# Fitting a minibinder to the indigoidine synthase IndC

How can a small protein satisfy exposed backbone, greasy side chains and scattered charges all at once? That is the problem posed by this site on IndC, the indigoidine synthase of Pseudoalteromonas rubra. Every complex here is modeled, and every outcome is a prediction drawn from those models, not a measurement.

The target, possibly a single domain of the enzyme: MPHVDIHYFACPVSDIAKEAIAQTITAILSKELNCGEEVISVALCPQVPEDWQQNVYQPLITAQKDKLIKFPNY

The starting binder, 76 residues long: MEEEEERSGFAFLVDDGGTSEELVEYIMNKIIEELRRRYLDAMRKSKSSTDEDRSRSFAALLILLLSNLFFRIRID

Predicted structure:
Amino acid sequence: MPHVDIHYFACPVSDIAKEAIAQTITAILSKELNCGEEVISVALCPQVPEDWQQNVYQPLITAQKDKLIKFPNY
Amino acid sequence: MEEEEERSGFAFLVDDGGTSEELVEYIMNKIIEELRRRYLDAMRKSKSSTDEDRSRSFAALLILLLSNLFFRIRID
Repeated sequence: MPHVDIHYFACPVSDIAKEAIAQTITAILSKELNCGEEVISVALCPQVPEDWQQNVYQPLITAQKDKLIKFPNY
Repeated sequence: MEEEEERSGFAFLVDDGGTSEELVEYIMNKIIEELRRRYLDAMRKSKSSTDEDRSRSFAALLILLLSNLFFRIRID
């Protein structure tokens, strides 16, 4: 069951933008992975910049380098 | 004239048990392209202050997502 987490520096996101992001990702994953949209989930995970190091950079980027396909320039 | 350079903090992780990098990169590019397309379409349809606020929120999110974001796709 595909699940997508999107971590970003916290900013206002309208409900319309949230729906567009979720629908876009769900439709593409459903088609490319050949699964029903009902088994796909997408989470927006806003992070205050002060928390980025401990919540994102260390546990998800640094600790999982062998699974990254695109690295940040920082 | 100006060259496009990747300067974002964008990162992309897929935890799927060894699916080829080509498939994962293809999926990522499809997502980015479609989000950009929908952003441009939203900006084109904006004609009022209310519509402008909505379009600006979507544009700000898209720009921030491309600049400082982390995608994690987990496949069971």

The binder's first strand pairs with the target's loop around I69 and K70, and its second with the target's strand from H3 to H7. Its two helices lie against the target's helix and neighboring residues. Each step mutates the binder that is currently the running best.

## E6N, F70W, D76I

What follows from E to N at position 6, F to W at 70 and D to I at 76? The variant comes out far behind in the prediction, with no reliable placement. Binder F70 lies against target H7, V56, L60 and I61, while the other two positions only graze the target. Tryptophan may be too bulky there, though its effect is not isolated.

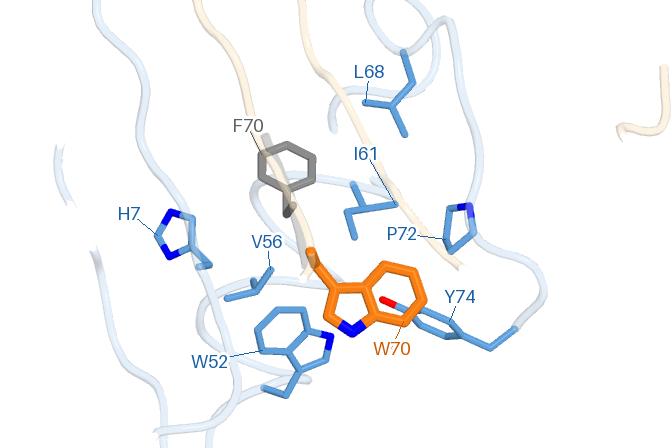
F to W at position 70, old side chain gray and new orange, with target H7, W52, V56 and I61 in blue. Throughout, dashed lines are the polar contacts of just the one model drawn; the text counts only contacts that most of the models share.

## L69A

Does L to A at position 69 matter? It is computed to be favorable and joins the running best. Both side chains only brush target H7 and W52, but elsewhere binder R7 gains a hydrogen bond to target N73, and binder M28 reaches target I69. Perhaps a smaller loop residue lets the binder settle differently.

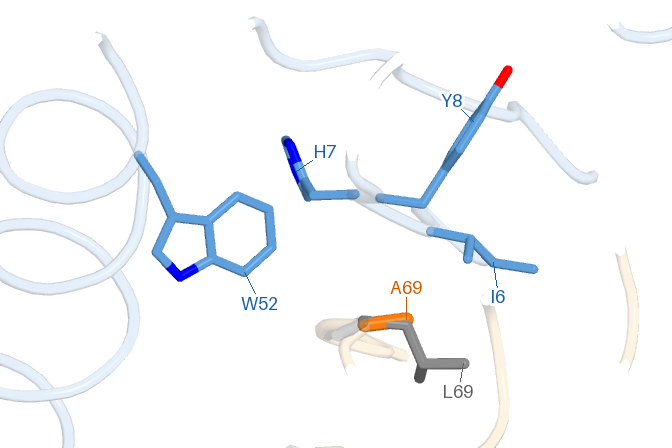
L to A at position 69, near target H7, Y8 and W52.

## R72Q

What about R to Q at position 72? Predicted binding is essentially unchanged, and arginine stays. Either residue pairs with target D5 through the backbone, which probably explains the tolerance.

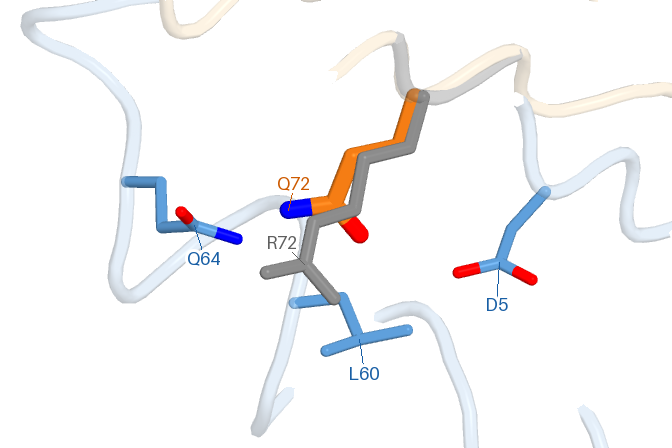
R to Q at position 72, near target D5, L60 and Q64.

## F10Q, E34F, I75L

How do F to Q at position 10, E to F at 34 and I to L at 75 fare? They are predicted to bind worse and are dropped. Positions 10 and 34 keep their partners, but leucine only skims target L33, where isoleucine rests firmly. That looser fit may contribute.

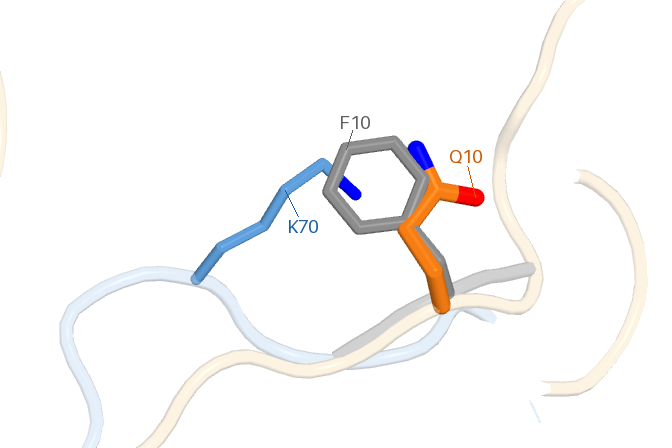
F to Q at position 10, beside target K70.

## I27H, R38T

What if we change I to H at position 27 and R to T at 38? The variant is far less likely to bind, by the model, and finds no convincing position. In the running best, I27 meets target L29, E32 and L33, and R38 hydrogen bonds to target T24. Polar histidine plausibly suits those leucines poorly, but either mutation could be responsible.

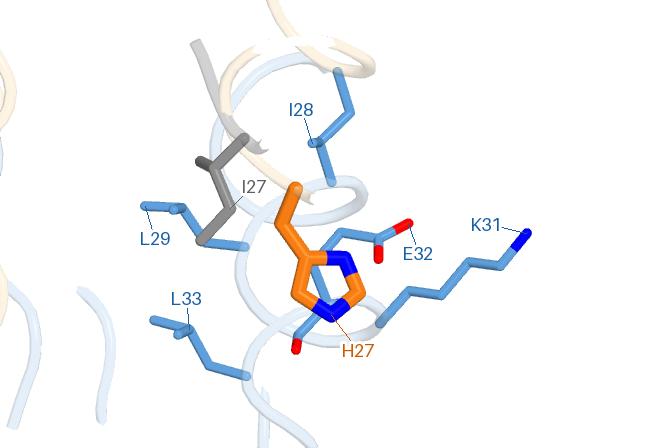
I to H at position 27, overlaid on the earlier pose, near target L29, E32 and L33.

## A11Q, N68V, I75Y

And A to Q at position 11, N to V at 68 and I to Y at 75? The set is computed to be strongly unfavorable, leaving no trustworthy complex. The original residues touch target P72, F9 and L33, respectively. Glutamine might crowd the space that alanine fills, but the cause is unresolved.

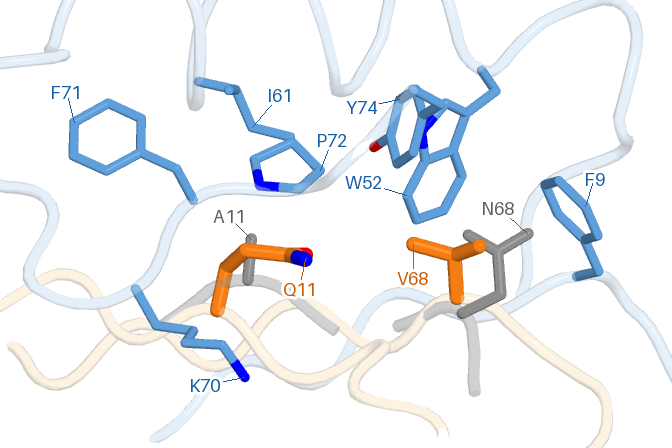
A to Q at position 11 and N to V at 68, near target F9, W52 and P72.

## M28F, L64I, I73P

Where do M to F at position 28, L to I at 64 and I to P at 73 lead? They land far behind in the prediction, with the placement uncertain. Beforehand, binder M28 touches target I69 and K70, binder L64 meets target C11, and binder I73 meets target V4. Proline is a natural suspect, since it lacks an amide hydrogen and tends to distort strands.

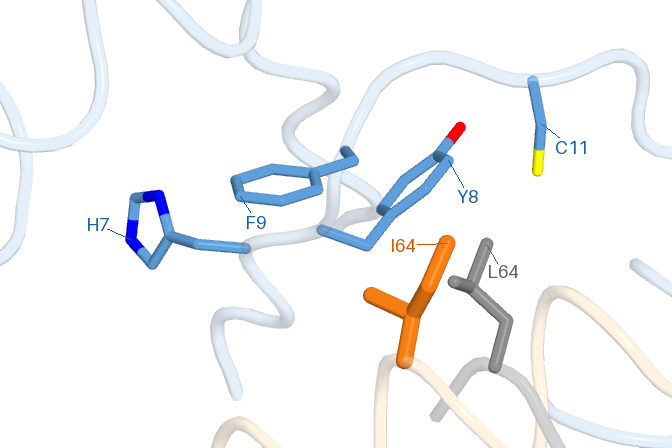
L to I at position 64, near target F9 and C11.

## D15E, R54E, D76Q

What comes of D to E at position 15, R to E at 54 and D to Q at 76? The variant is predicted to bind better, and all three carry forward. Binder E54 keeps arginine's contact with target I16 and adds hydrogen bonds to target S14 and the A17 backbone. A carboxylate often suits the start of a helix, which may help here. Positions 15 and 76 keep their bonds, while binder R72 gains a salt bridge to target D5.

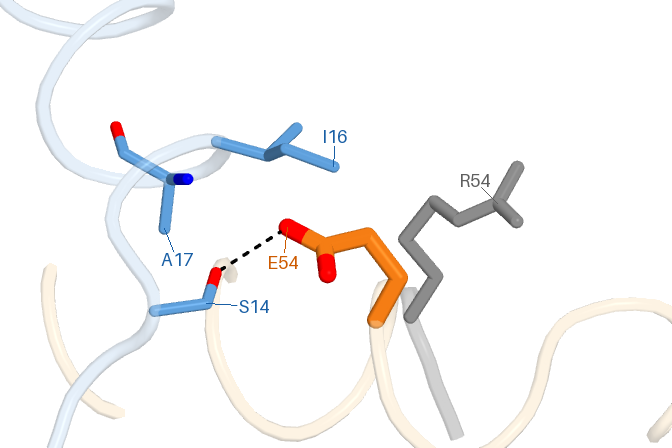
R to E at position 54, beside target S14, I16 and A17.

## F70V, I75F

How does the binder take F to V at position 70 with I to F at 75? The pair comes out ahead in the prediction and is kept. Valine gives up packing against target H7 but retains the backbone bond there, along with contacts to target W52, V56, L60 and I61. Binder F75 reaches target P2 as well as L33. Valine's preference for strands, the ring's longer reach, or both could be helping.

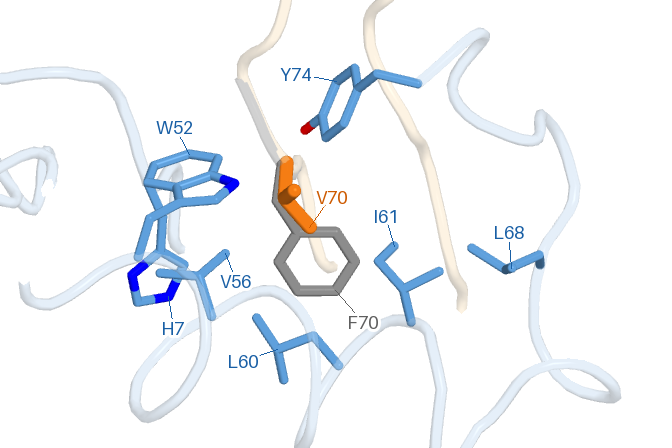
F to V at position 70, among target H7, W52, V56, L60 and I61.

## F10V, E25R, R38L

What would you expect from F to V at position 10, E to R at 25 and R to L at 38? Together they are computed to be favorable and enter the running best. Local contacts do not explain why: valine keeps only the backbone bond to target K70, arginine lets go of target I69, and leucine touches target T24 without the former hydrogen bond. The benefit may be indirect, as binder F12 now settles against target I69 and K70.

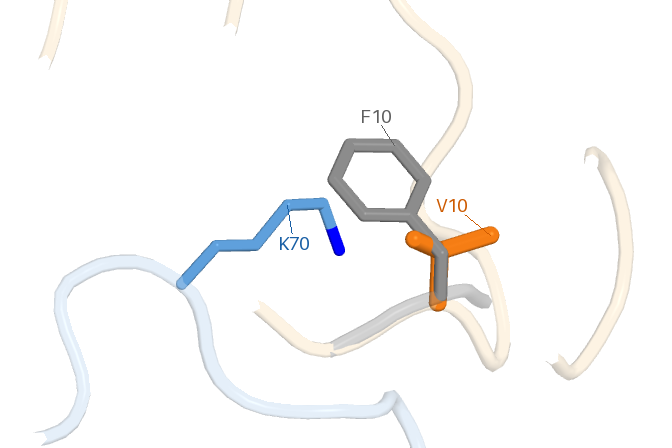
F to V at position 10, beside target K70.

## S8R, Y26R

Do S to R at position 8 and Y to R at 26 shift the balance? The prediction comes out about level, so neither is kept. Binder R26 forms a salt bridge with target E32, while position 8 loses its hydrogen bond to target K70. These may cancel, or both may be worth little in water.

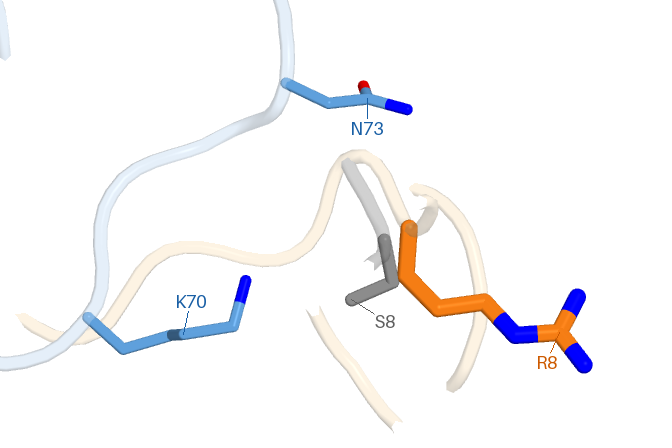
S to R at position 8, near target K70 and N73.

## A69R, F71L

What happens with A to R at position 69 and F to L at 71? The variant is predicted to bind much worse. Arginine lies against target Y8 and F9, a stretch alanine hardly reaches, and leucine still meets target I6. Yet the binder's helices lose contacts with target I21, T24 and I69, suggesting that a larger loop residue or a missing ring disturbs the wider fit.

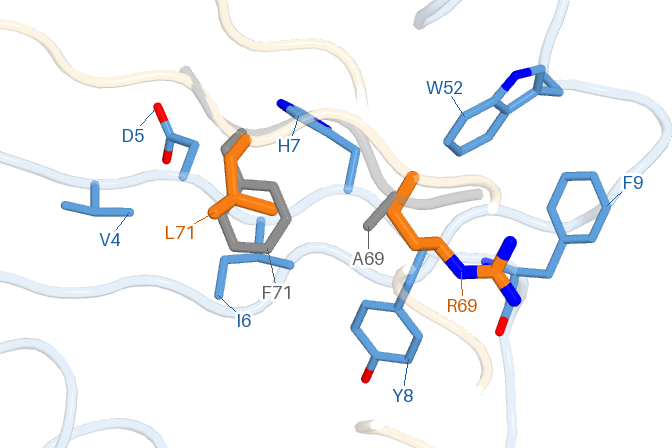
A to R at position 69 and F to L at 71, near target I6, Y8 and F9.

## L13Q, I27E, I31L

How about L to Q at position 13, I to E at 27 and I to L at 31? Binding becomes far less likely, by the model. Glutamine trades packing for hydrogen bonds at target L60 and Q64. Glutamate loses target L29 and L33 and sits near the like charge of target E32, while leucine loses target I25. Lost nonpolar contact and repulsion probably both count.

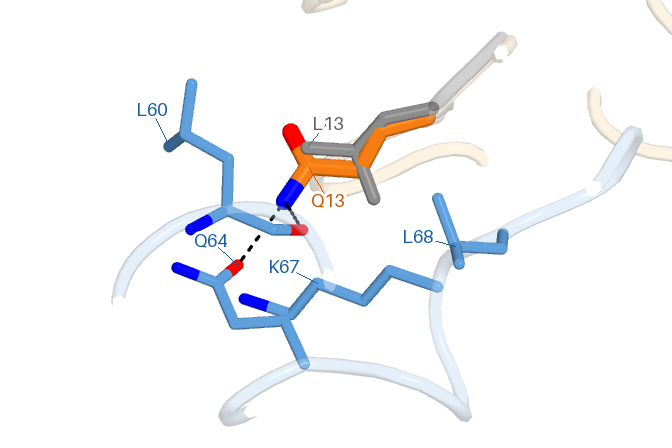
L to Q at position 13, among target L60, Q64, K67 and L68.

## E15N, L23M, I27R

What do E to N at position 15, L to M at 23 and I to R at 27 bring? They are computed to be strongly unfavorable. Asparagine gains a hydrogen bond to target Q64, and position 23, already marginal, has no lasting contact. Arginine touches target E32 and L33 but misses L29. Position 27 seems to need nonpolar fit more than either charge, although it never changes alone.

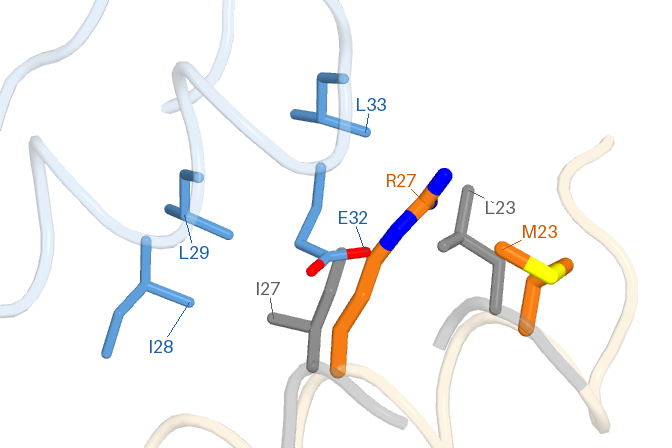
I to R at position 27 and L to M at 23, near target L29, E32 and L33.

## A11K, I27E, L65V

Where do A to K at position 11, I to E at 27 and L to V at 65 leave us? Far behind in the prediction, without a dependable binding arrangement. Charges replace nonpolar residues facing target P72, L29 and L33, and valine shortens the side chain that reaches target Y8 and I21. Any of these could be costly.

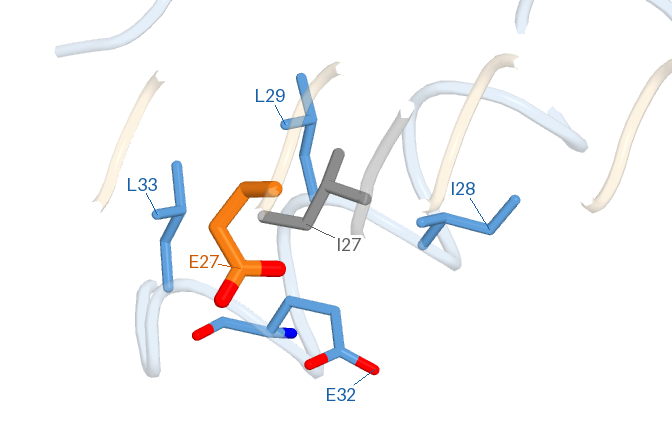
I to E at position 27, near target L29, E32 and L33.

## S8R, G9N, E15V

And S to R at position 8, G to N at 9 and E to V at 15? This variant is more likely to bind, by the model, and becomes the running best. Where glycine makes only glancing contact, asparagine bonds to the backbone of target N73 and leans on target Y74. Position 8 again loses its bond to target K70, and position 15 stays peripheral. Asparagine is a plausible contributor, but it is not tested alone.

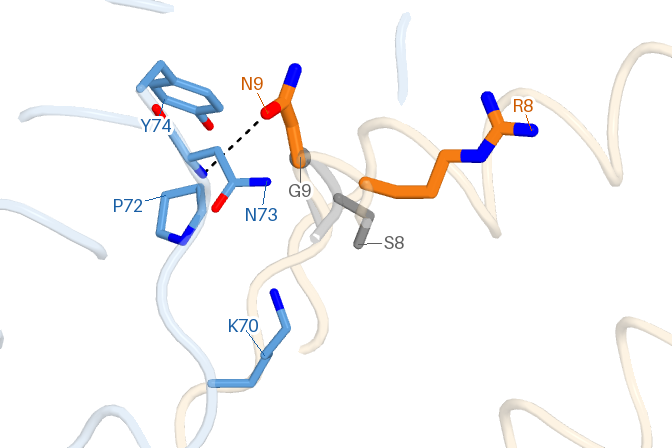
S to R at position 8 and G to N at 9, near target K70, N73 and Y74.

## N68Q, F71I

What is the effect of N to Q at position 68 with F to I at 71? The pair is computed to be unfavorable. Glutamine adds contact with target W52 and a bond to the backbone of target F9, and isoleucine still touches target I6. However, binder R8 and N9 release target N73 and Y74, which may outweigh those gains.

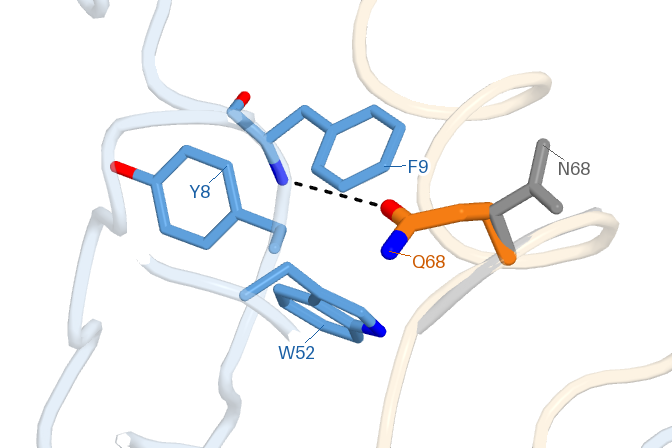
N to Q at position 68, near target Y8, F9 and W52.

## V15E, N68Q, F71I

What if V to E at position 15 accompanies N to Q at 68 and F to I at 71? The variant is predicted to bind far worse than the running best. All three positions keep their partners, though binder V10 loses its backbone bond to target K70. Only position 15 differs from the previous step, so valine seems preferable in this setting. Its faint contacts with target Q64 and K67 do not reveal why.

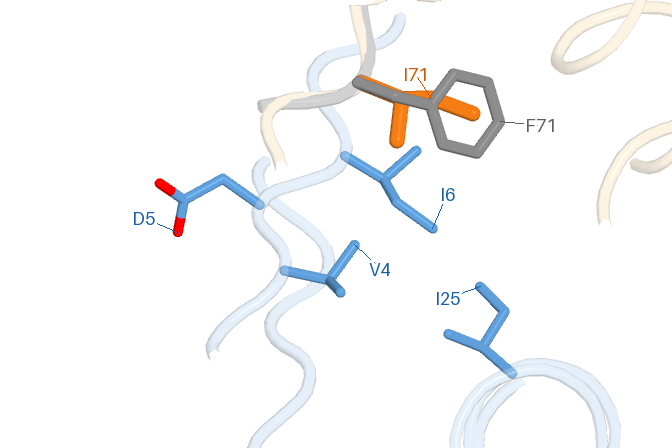
F to I at position 71, near target V4, I6 and I25.

## A11M, K30E, F71H

How do A to M at position 11, K to E at 30 and F to H at 71 turn out? They fall far behind in the prediction, and the binder sits differently. Position 11 moves from target P72 to V4 and I6, and position 71 from target I6 to L68. Glutamate pairs with target K31 but also approaches the negative target E32. The rearrangement suggests that the original fit cannot accommodate this combination.

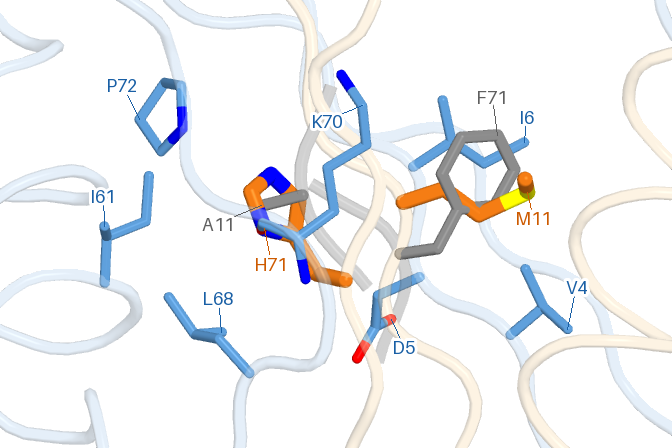
F to H at position 71 and A to M at 11, with the old binder overlaid on the new pose, near target V4, I6, L68 and P72.

## The resulting design and what the target asks for

The overall best is the running best that gains R8, N9 and V15, and it is predicted to bind far better than the start. It also carries V10, R25, L38, E54, A69, V70, F75 and Q76.

Its sequence: MEEEEERRNVAFLVVDGGTSEELVRYIMNKIIEELRRLYLDAMRKSKSSTDEDESRSFAALLILLLSNAVFRIRFQ

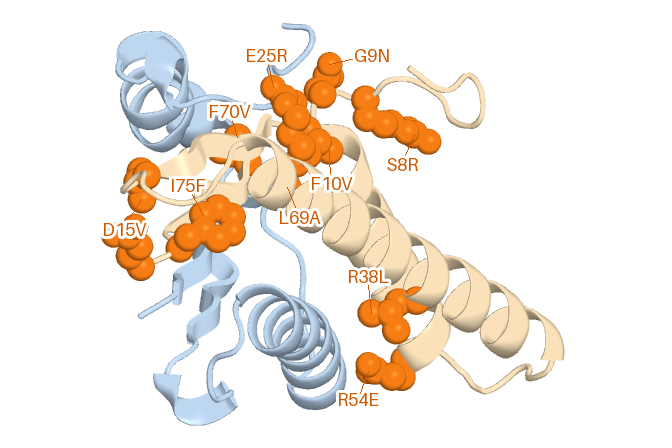
The final complex, target pale blue and binder pale orange, with side chains that differ from the start as orange spheres.

So what does this target want? The predictions favor backbone pairing on two fronts: binder positions 8 to 14 along the target's loop from K67 to N73, and binder positions 70 to 76 along target M1 to H7. Nonpolar side chains support that pairing, with a small alanine at binder position 11, leucine at 13, valine at 70, isoleucine at 73, and phenylalanine at 12, 71 and 75.

Against the target's helix, the favored design keeps hydrophobic I27, I31, F58, L61 and L65. Its polar residues sit where they find partners, with binder E54 at target S14 and binder N9 at target N73, and its loop position 69 stays small.

The predictions disfavor variants with polar or charged residues at binder position 27, larger residues at 11, replacements for F71, or proline in the second strand, though each warning comes from combined mutations. They do not reliably reward an extra hydrogen bond or salt bridge, especially when nonpolar contact is lost along the way.